Minibinder design against a DUF1376 domain-containing protein

The target was a DUF1376 domain-containing protein from Burkholderiaceae, or possibly one domain of it. Its binding site combined a helical surface with neighbouring loops.

Target sequence: MKLPFRQLDIGERIERTLHLSIAEIGTLTFLEDLYWRTGELPPKSALETTYVARGGDPAVLAKVLKTYFPKRKAPHLDQDRAKAIAKIETNRVNGRKGGRPSTLKPEAAEADF

Starting design, a 63-residue minibinder: SMSENEIIIAILILYILGYQEQLYNSKDPKERARLEAIIDYLFDLLMEYIPKYDKEQAAKAKQ

Structure prediction before any mutation:
């Protein structure tokens, strides 16, 4: 399931990234956004190809992948994605049970998924 | 050495990034809506090809 929106605990993120360079933090953000959107991480070779094509240092990518995506998984993101998916399902069920649709379902808010 | 599926995935990511740049630079609502639909479809293709790659890797690991 594609997810367009993510809530972030800013203090927790700062704490987890204190030892990273700015380039490493930017790389982490890019990878987390891809993973959040799709629930999956592309293979390392495809990431390296695209990262280098955009002028990135592949050593930075390798460090971030090893640290934050062991075995191409991010358990903390999987946990948060499951909560977000469950919330979307709860809102959809409540709308079907005769309640007025939430503002997230009206035409103006649809793109937030 | 990249398999066909790995190459396709890399190309999809590059297209997504290129279309995101066009979207960032576009001010026409009709053009923006078209670009958003293209990007959304490219993400659907990513979600198709990543599992294909994973199945290939699982098959090779069983060799």
């Amino acid at each position: 399931m594609k997810l367009p929106f993510r809530q972030l605990d800013i203090g927790e993120r700062i704490e987890r990234t204190l030892h990273l360079s700015i380039a490493e933090i930017g790389t982490l953000t890019f990878l987390e956004d891809l993973y959040w959107r799709t629930g999956e991480l592309p293979p390392k070779s495809a990431l390296e190809t695209t990262y280098v094509a955009r002028g990135g240092d592949p050593a930075v990518l390798a460090k971030v992948l090893k640290t934050y995506f062991p075995k191409r998984k991010a358990p903390h993101l999987d946990q948060d994605r499951a909560k977000a998916i469950a919330k979307i399902e709860t809102n959809r069920v409540n709308g079907r049970k005769g309640g007025r649709p939430s503002t997230l379902k009206p035409e103006a808010a649809e793109a937030d998924f | 050495s990249m398999s066909e599926n790995e190459i396709i995935i890399a190309i999809l990511i590059l297209y997504i990034l290129g279309y995101q740049e066009q979207l960032y630079n576009s001010k026409d609502p009709k053009e923006r809506a078209r670009l958003e639909a293209i990007i959304d479809y490219l993400f659907d293709l990513l979600m198709e090809y990543i599992p294909k790659y994973d199945k290939e890797q699982a098959a090779k690991a069983k060799q």

Structures were modelled, and whether an edit strengthened, weakened or preserved binding was computed rather than measured. Below, target residues are always marked as the target's, and all others belong to the binder.

In the starting design, helix 1 laid I9, A10, I13, L14 and L17 across target F30, P42, P43, A46, T49, T50 and R54, while E6 hydrogen-bonded to target S45. Helix 2 brought F43, M47, I50 and Y53 against a surface that included target L34, T38, E40, P42 and P43. Its aspartates formed salt bridges with target K2, R37 and R72. Each variant was made from the best design so far and compared with it.

1. The takeaway for L17Q+D44E+I50W was that predicted binding deteriorated sharply. L17 had rested against target F30 and R54, D44 had paired with target K2, and I50 had sat against target E40 and P42. The variant could not be placed reliably, so its contacts were unknown. Glutamine may have been too polar beside the target's phenylalanine, or tryptophan too bulky for the isoleucine's space.

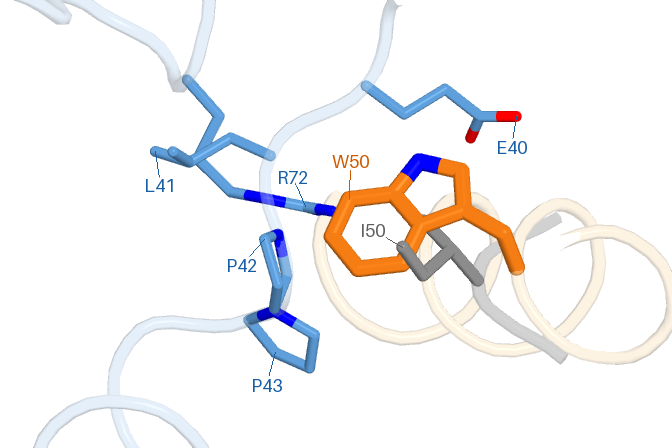
I50W near target E40, P42 and P43, with the variant laid onto the earlier pose, the old side chain gray, the new one orange and target residues blue. The close-ups each come from a single predicted structure, whose polar contacts are dashed; the text counts only contacts that most of the models share.

2. I13M+D40S+M47F on the target was a probable impairment, and a large one. I13 had touched target P42 and T50, D40 had formed salt bridges with target K2 and R37, and M47 had lain against target M1, K2 and T38. No dependable complex emerged. Serine removed a negative charge between two basic target residues, a plausible cost, though either hydrophobic replacement could also have fitted poorly.

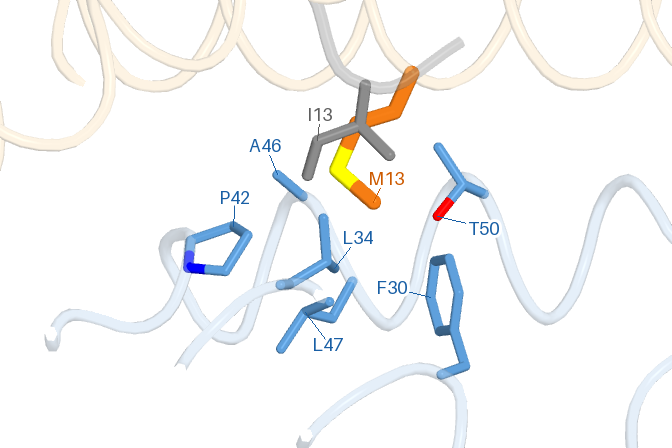
I13M among target F30, P42, L47 and T50.

3. For E6D+L14H+D40E against the best design so far, the predicted advantage lay heavily with the existing design. E6 had bonded to target S45, L14 had covered target T50, and D40 had engaged target K2 and R37. The variant's placement was uncertain. Both acids kept their charge, so altered reach or the more polar histidine may have been responsible.

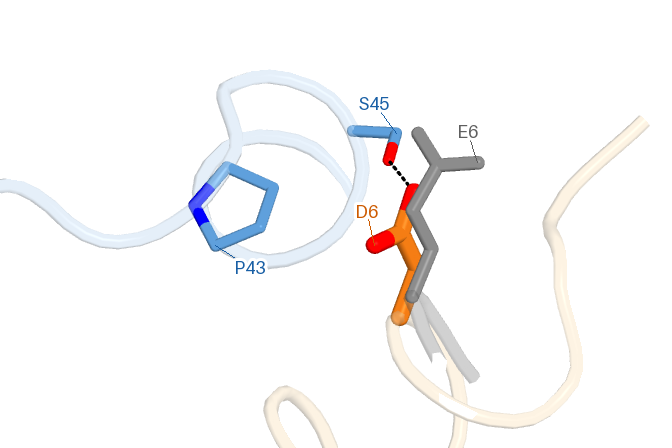
E6D beside target P43 and S45.

4. The F43Y+M47I+P51G+Y53W variant's modelled grip on the target was tighter than before. Y43 kept the ring's contacts with target R37 and T38 and touched target K2 instead of L34. I47 held target K2 and T38 but left target M1, and G51 gave up the proline's contact with target E40. W53 set a larger ring against the same target P43 and R72, while L46 newly reached target T38. Because the salt bridges from D40 to target R37 and from D54 to target R72 were lost, improved packing seemed the likelier explanation, though no edit was isolated. All four were carried forward.

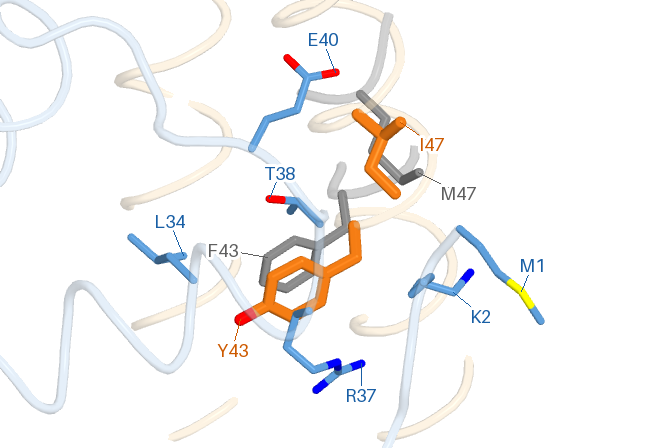
F43Y and M47I with target K2, L34, R37 and T38.

5. E6I+I13V+D44P was expected to weaken the complex greatly. E6 had contacted target P43 and S45, I13 target P42 and T50, and D44 target K2. The model found no convincing arrangement for the variant. Each edit carried a chemical risk: isoleucine's side chain cannot hydrogen-bond, valine fills less space than isoleucine, and proline tends to disrupt a helix.

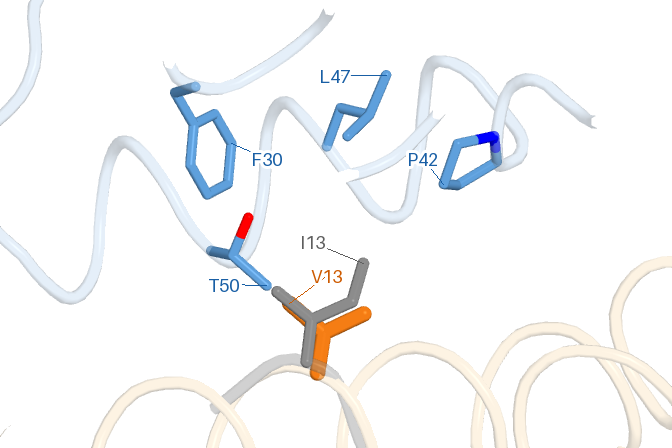
I13V laid onto the earlier pose, near target F30, P42, L47 and T50.

6. For E6H+I9M+A10L+D40W, the takeaway was a steep fall in predicted binding. E6, I9 and A10 had lain along target P43, S45, A46 and T49, and D40 had held target K2 through a salt bridge and a backbone hydrogen bond. New contacts could not be assigned. Larger side chains may have crowded this close approach, and tryptophan also removed the charge facing the target's lysine.

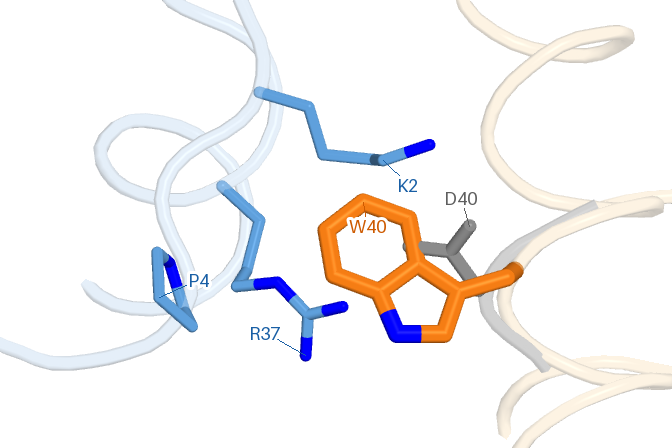
D40W laid onto the earlier pose, near target K2, P4 and R37.

7. G18A+Q20E+D54K on the target was a probable improvement. Position 18 made no lasting contact before or after, and E20 only grazed target R37, as the glutamine had. D54 had sat close to the like-charged target E40, whereas K54 leaned on that glutamate and formed a salt bridge with it. Turning repulsion into attraction was the most visible explanation, although the other edits may have contributed, for instance through alanine stabilising helix 1. All three were kept.

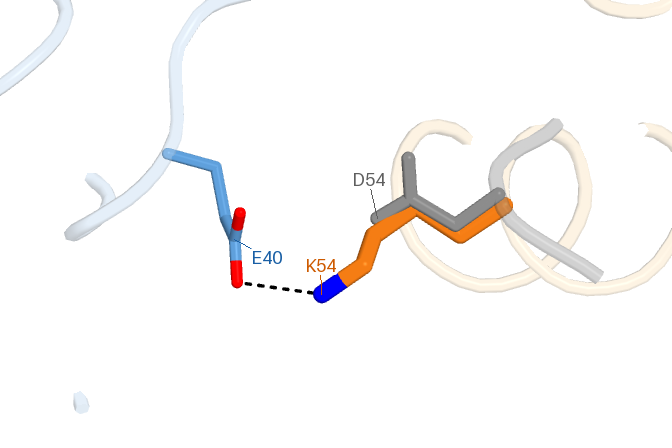
D54K beside target E40.

8. Comparing A10N+Y43Q+I47T with the best design so far gave the existing design a large predicted advantage. A10 had fitted against target A46 and T49, Y43 against target K2, R37 and T38, and I47 against target K2 and T38. The variant had no reliable pose. All three edits made packing positions more polar, which probably made them harder to bury.

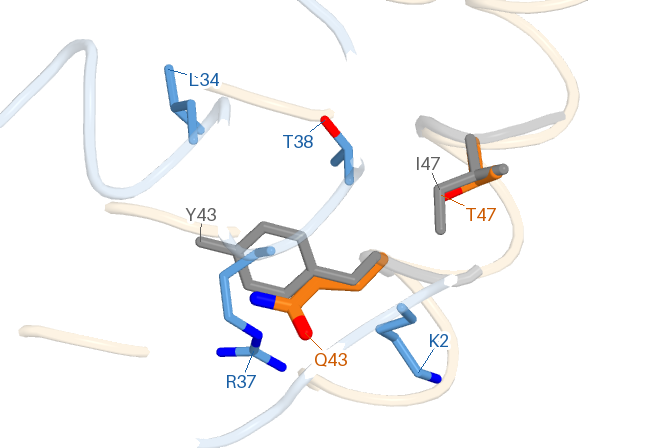
Y43Q and I47T laid onto the earlier pose, near target K2, L34, R37 and T38.

9. The L14A+Y15K+R34E variant's grip was computed to be tighter than before. A14 only brushed target T50, which the leucine had covered, and positions 15 and 34 made no consistent target contact in either form. D40 regained its salt bridge with target R37, while target K2 lost its backbone hydrogen bond with D40, its salt bridge with D44 and its contact with I47. These shifts did not readily explain the gain. All three edits were carried forward.

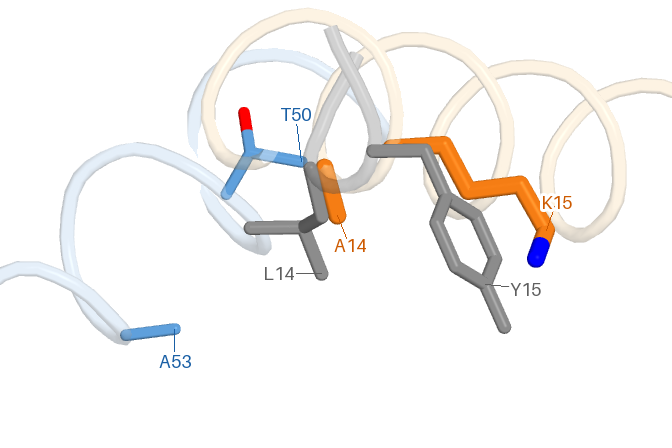
L14A and Y15K with target T50 and A53.

10. E6K+A18R+E21D was expected to weaken the complex considerably. K6 still touched target P43 but lost the hydrogen bond to target S45, and M2 also left that serine. Positions 18 and 21 stayed off the interface. D40 lost its bridge to target R37, while D44 and I47 regained target K2. Releasing the target's serine may have loosened the start of helix 1.

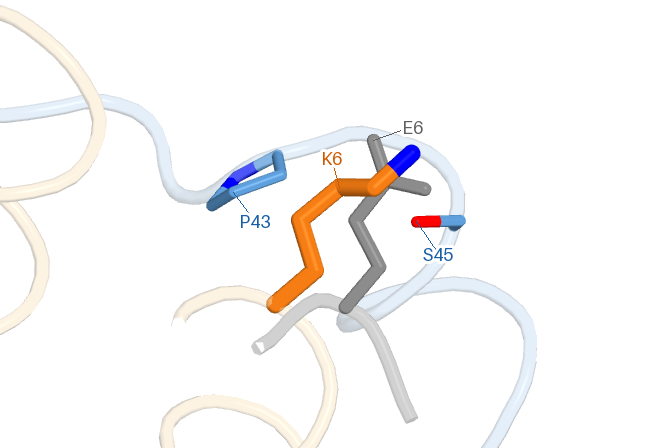
E6K beside target P43 and S45.

11. The takeaway for E6F+D40T+W53F was much poorer predicted binding. The edits removed the acid bonded to target S45, removed the charge paired with target K2 and R37, and shrank the ring against target P43 and R72. Without a trustworthy model of the complex, any of these losses could have accounted for the result.

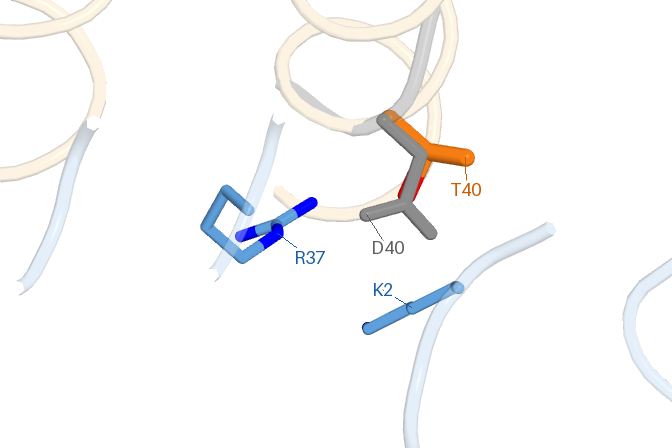
D40T laid onto the earlier pose, near target K2 and R37.

12. Y43L+I50P+K54R on the target was predicted to be a severe impairment. Y43 had by then settled against target L34, R37 and T38, whereas L43 reached only target K2 and R37. P50 kept target E40 but lost target T38 and P42, and W53 left target R72. R54 preserved the salt bridge to target E40. New bridges from E20 to target R37 and from D44 to target K2 apparently could not offset the thinner packing and a proline within helix 2.

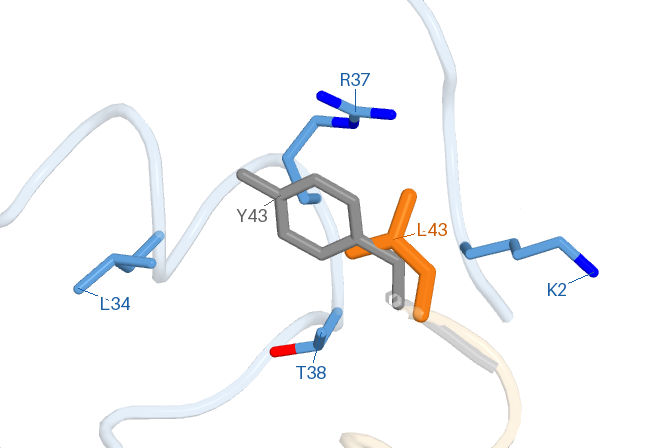
Y43L with target K2, L34, R37 and T38.

13. I7K+K55E+A59R against the best design so far was roughly a tie in predicted binding. None of these positions held a regular target contact before or after, which probably explained why their changes in charge were tolerated. The edits were not kept.

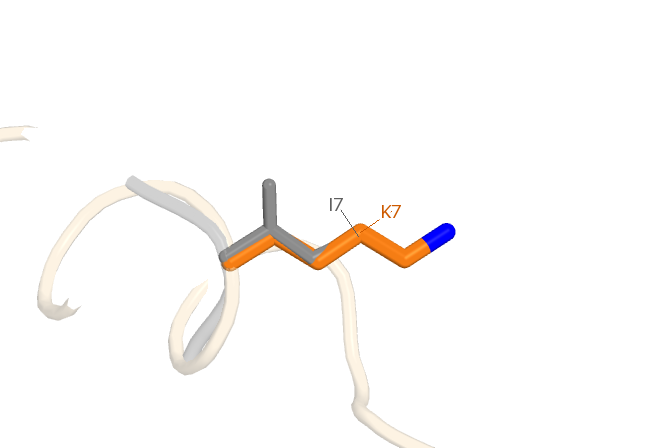
I7K, with no target residue close enough to be drawn.

14. The E6D+A10I+A14R+Y43W variant's modelled grip was looser than before. D6 kept the hydrogen bond to target S45 but lost target P43. I10 retained target A46 and T49, R14 skimmed target T50 and A53, and W43 added target K2 to the tyrosine's partners. D44 and I47 also regained target K2, while D40 lost its bridge to target R37. The bulkier residues may have shifted the fit unfavourably, but the contacts identified no single cause.

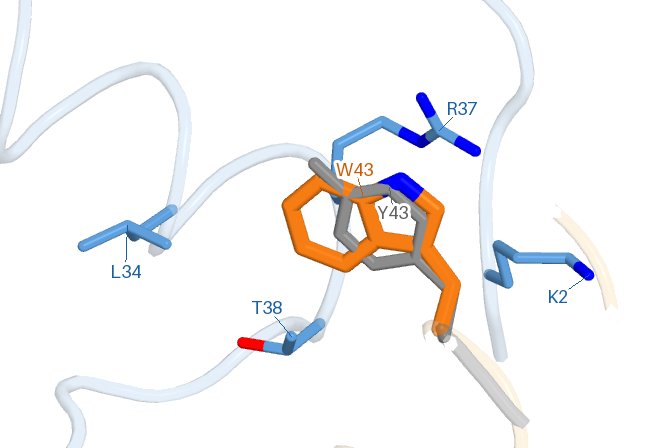
Y43W near target K2, L34, R37 and T38, with the old binder laid onto the new pose.

15. E6K+A18H+E20Q+Y43F was expected to leave the complex far weaker. F43 kept the tyrosine's contacts with target L34, R37 and T38, H18 made no stable contact, and Q20 lost a faint touch on target R37. K54 came close to the like-charged target K73. As in variant 10, both position 6 and M2 lost target S45. The repetition cast suspicion on E6K, although both variants also enlarged position 18.

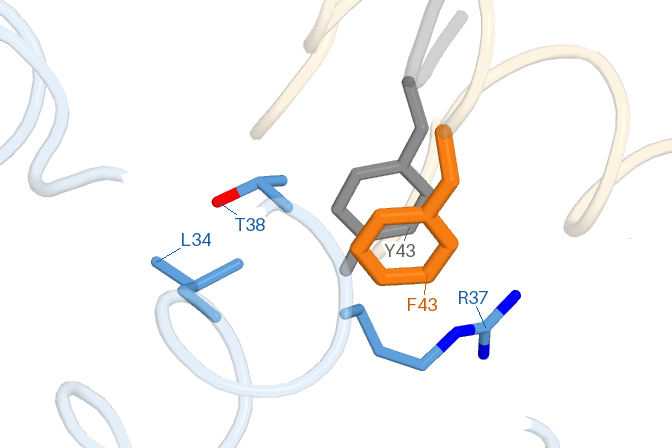
Y43F with target L34, R37 and T38.

16. The takeaway for A14F+P29E+K55E was that predicted binding held about steady. F14 spread over target T49, T50 and A53, where alanine had made only glancing contact, but A10 lost target T49. Positions 29 and 55 remained clear of the target. Together with variant 9, this suggested that bulk at position 14 offered little. The edits were not carried forward.

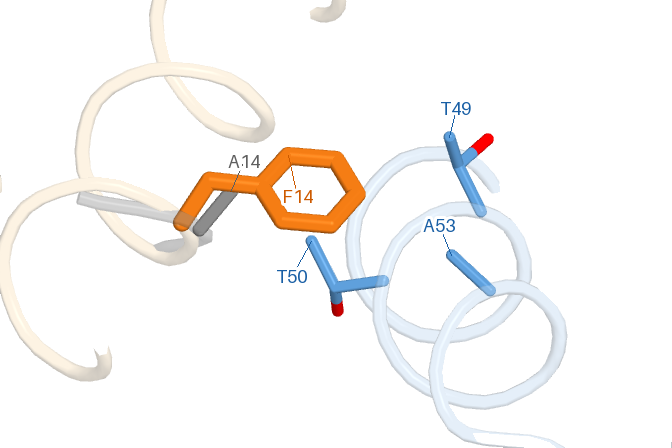
A14F with target T49, T50 and A53.

17. I7K+D28N+Q57E+K62A on the target was a probable wash. Neither the old nor the new residues engaged the target consistently. As in variant 13, charge changes outside the interface appeared to matter little, and the best design so far stayed in place.

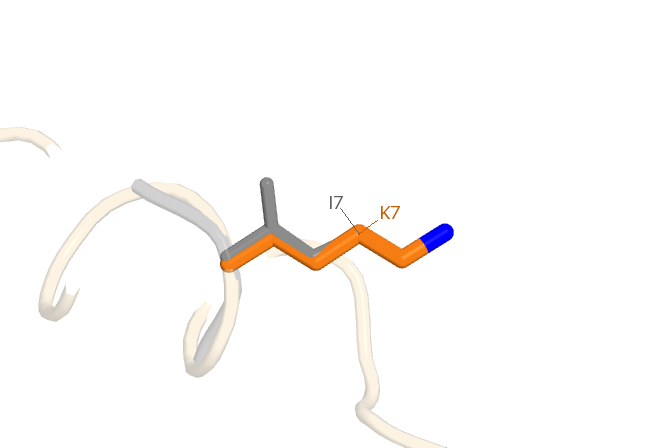
I7K, without any target residue near enough to show.

18. For A18L+Y43N+I50P against the best design so far, the computed advantage went to the existing design by a wide margin. A18 had not engaged the target, but Y43 had covered target L34, R37 and T38, and I50 target T38, E40 and P42. The variant could not be positioned with confidence. Like variant 12, it combined loss of the aromatic ring with a helix proline, so these two likely costs could not be separated.

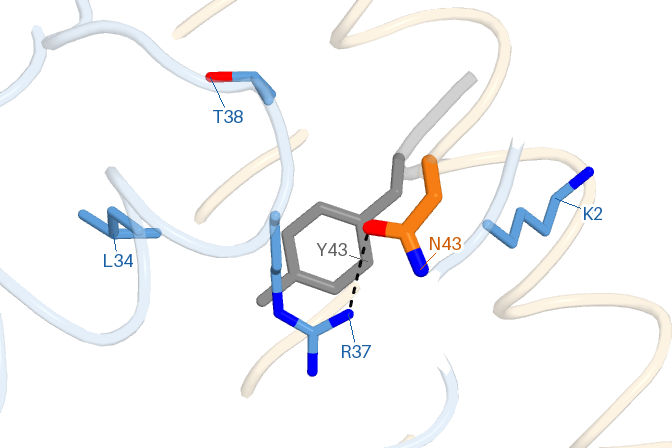
Y43N laid onto the earlier pose, near target K2, L34, R37 and T38.

19. The I9V+I13M+K54L variant's predicted grip was much looser than before. V9 retained target P43 and A46, and M13 added target A46 and L47 to the isoleucine's contacts with target P42 and T50. L54 still touched target E40 but could not form the salt bridge, and L46 left target T38. Losing the charge pair was a plausible cost. Methionine's wider reach may also have fitted poorly, since variant 2 shared that edit.

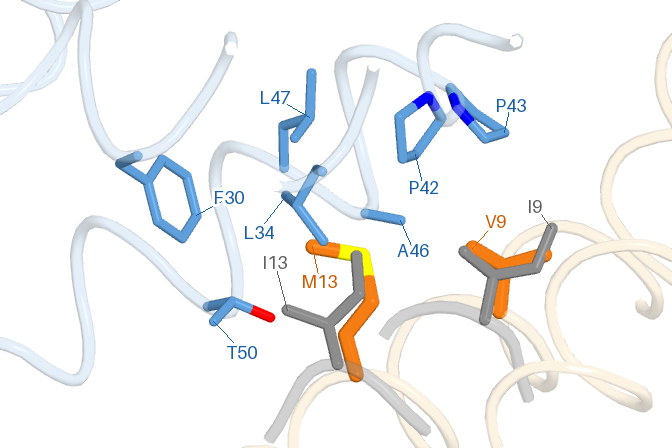
I13M and I9V with target P42, P43, A46, L47 and T50.

The best design overall was variant 9, which carried L14A+Y15K+G18A+Q20E+R34E+F43Y+M47I+P51G+Y53W+D54K. It was predicted to bind far better than the starting design, and its interface was modelled with confidence.

Final sequence: SMSENEIIIAILIAKILAYEEQLYNSKDPKERAELEAIIDYLYDLLIEYIGKWKKEQAAKAKQ

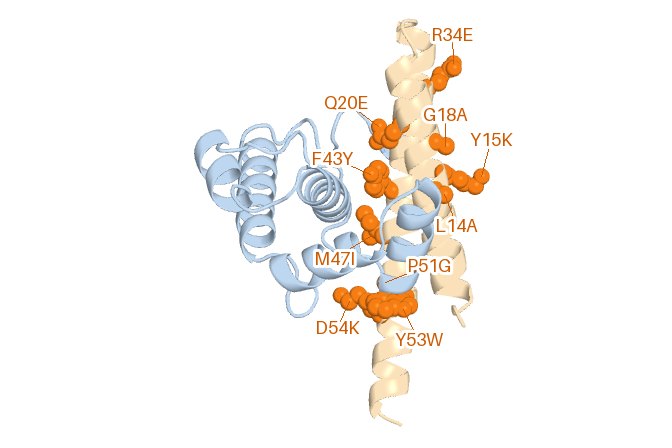
The whole final complex, with the target pale blue, the binder pale orange and side chains that differ from the start as orange spheres.

The predictions favoured two helices presenting a hydrophobic face with matched polar residues at its edges, although grouped edits left each positional preference an inference. On helix 1, they favoured isoleucines at 9 and 13 against target P42, P43, A46 and T50, a small alanine at 10 against target A46 and T49, and leucine at 17 against target F30 and R54. Glutamate at 6 supplied the hydrogen bond to target S45, and every variant that replaced it fared worse.

On helix 2, the predictions favoured aspartate at 40 for target K2 and R37, and an aromatic ring at 43, tyrosine in the best design, over target L34, R37 and T38. Aliphatic L46, I47 and I50 gathered around target T38, tryptophan at 53 lay against target P43 and R72, and lysine at 54 complemented target E40.

The predictions argued against prolines at 44 or 50, polar replacements at the main packing positions, and any of the tested substitutes for E6 or D40. Extra contact was not enough in itself, since neither a larger residue at 14 nor a restored salt bridge between D44 and target K2 came with better predicted binding.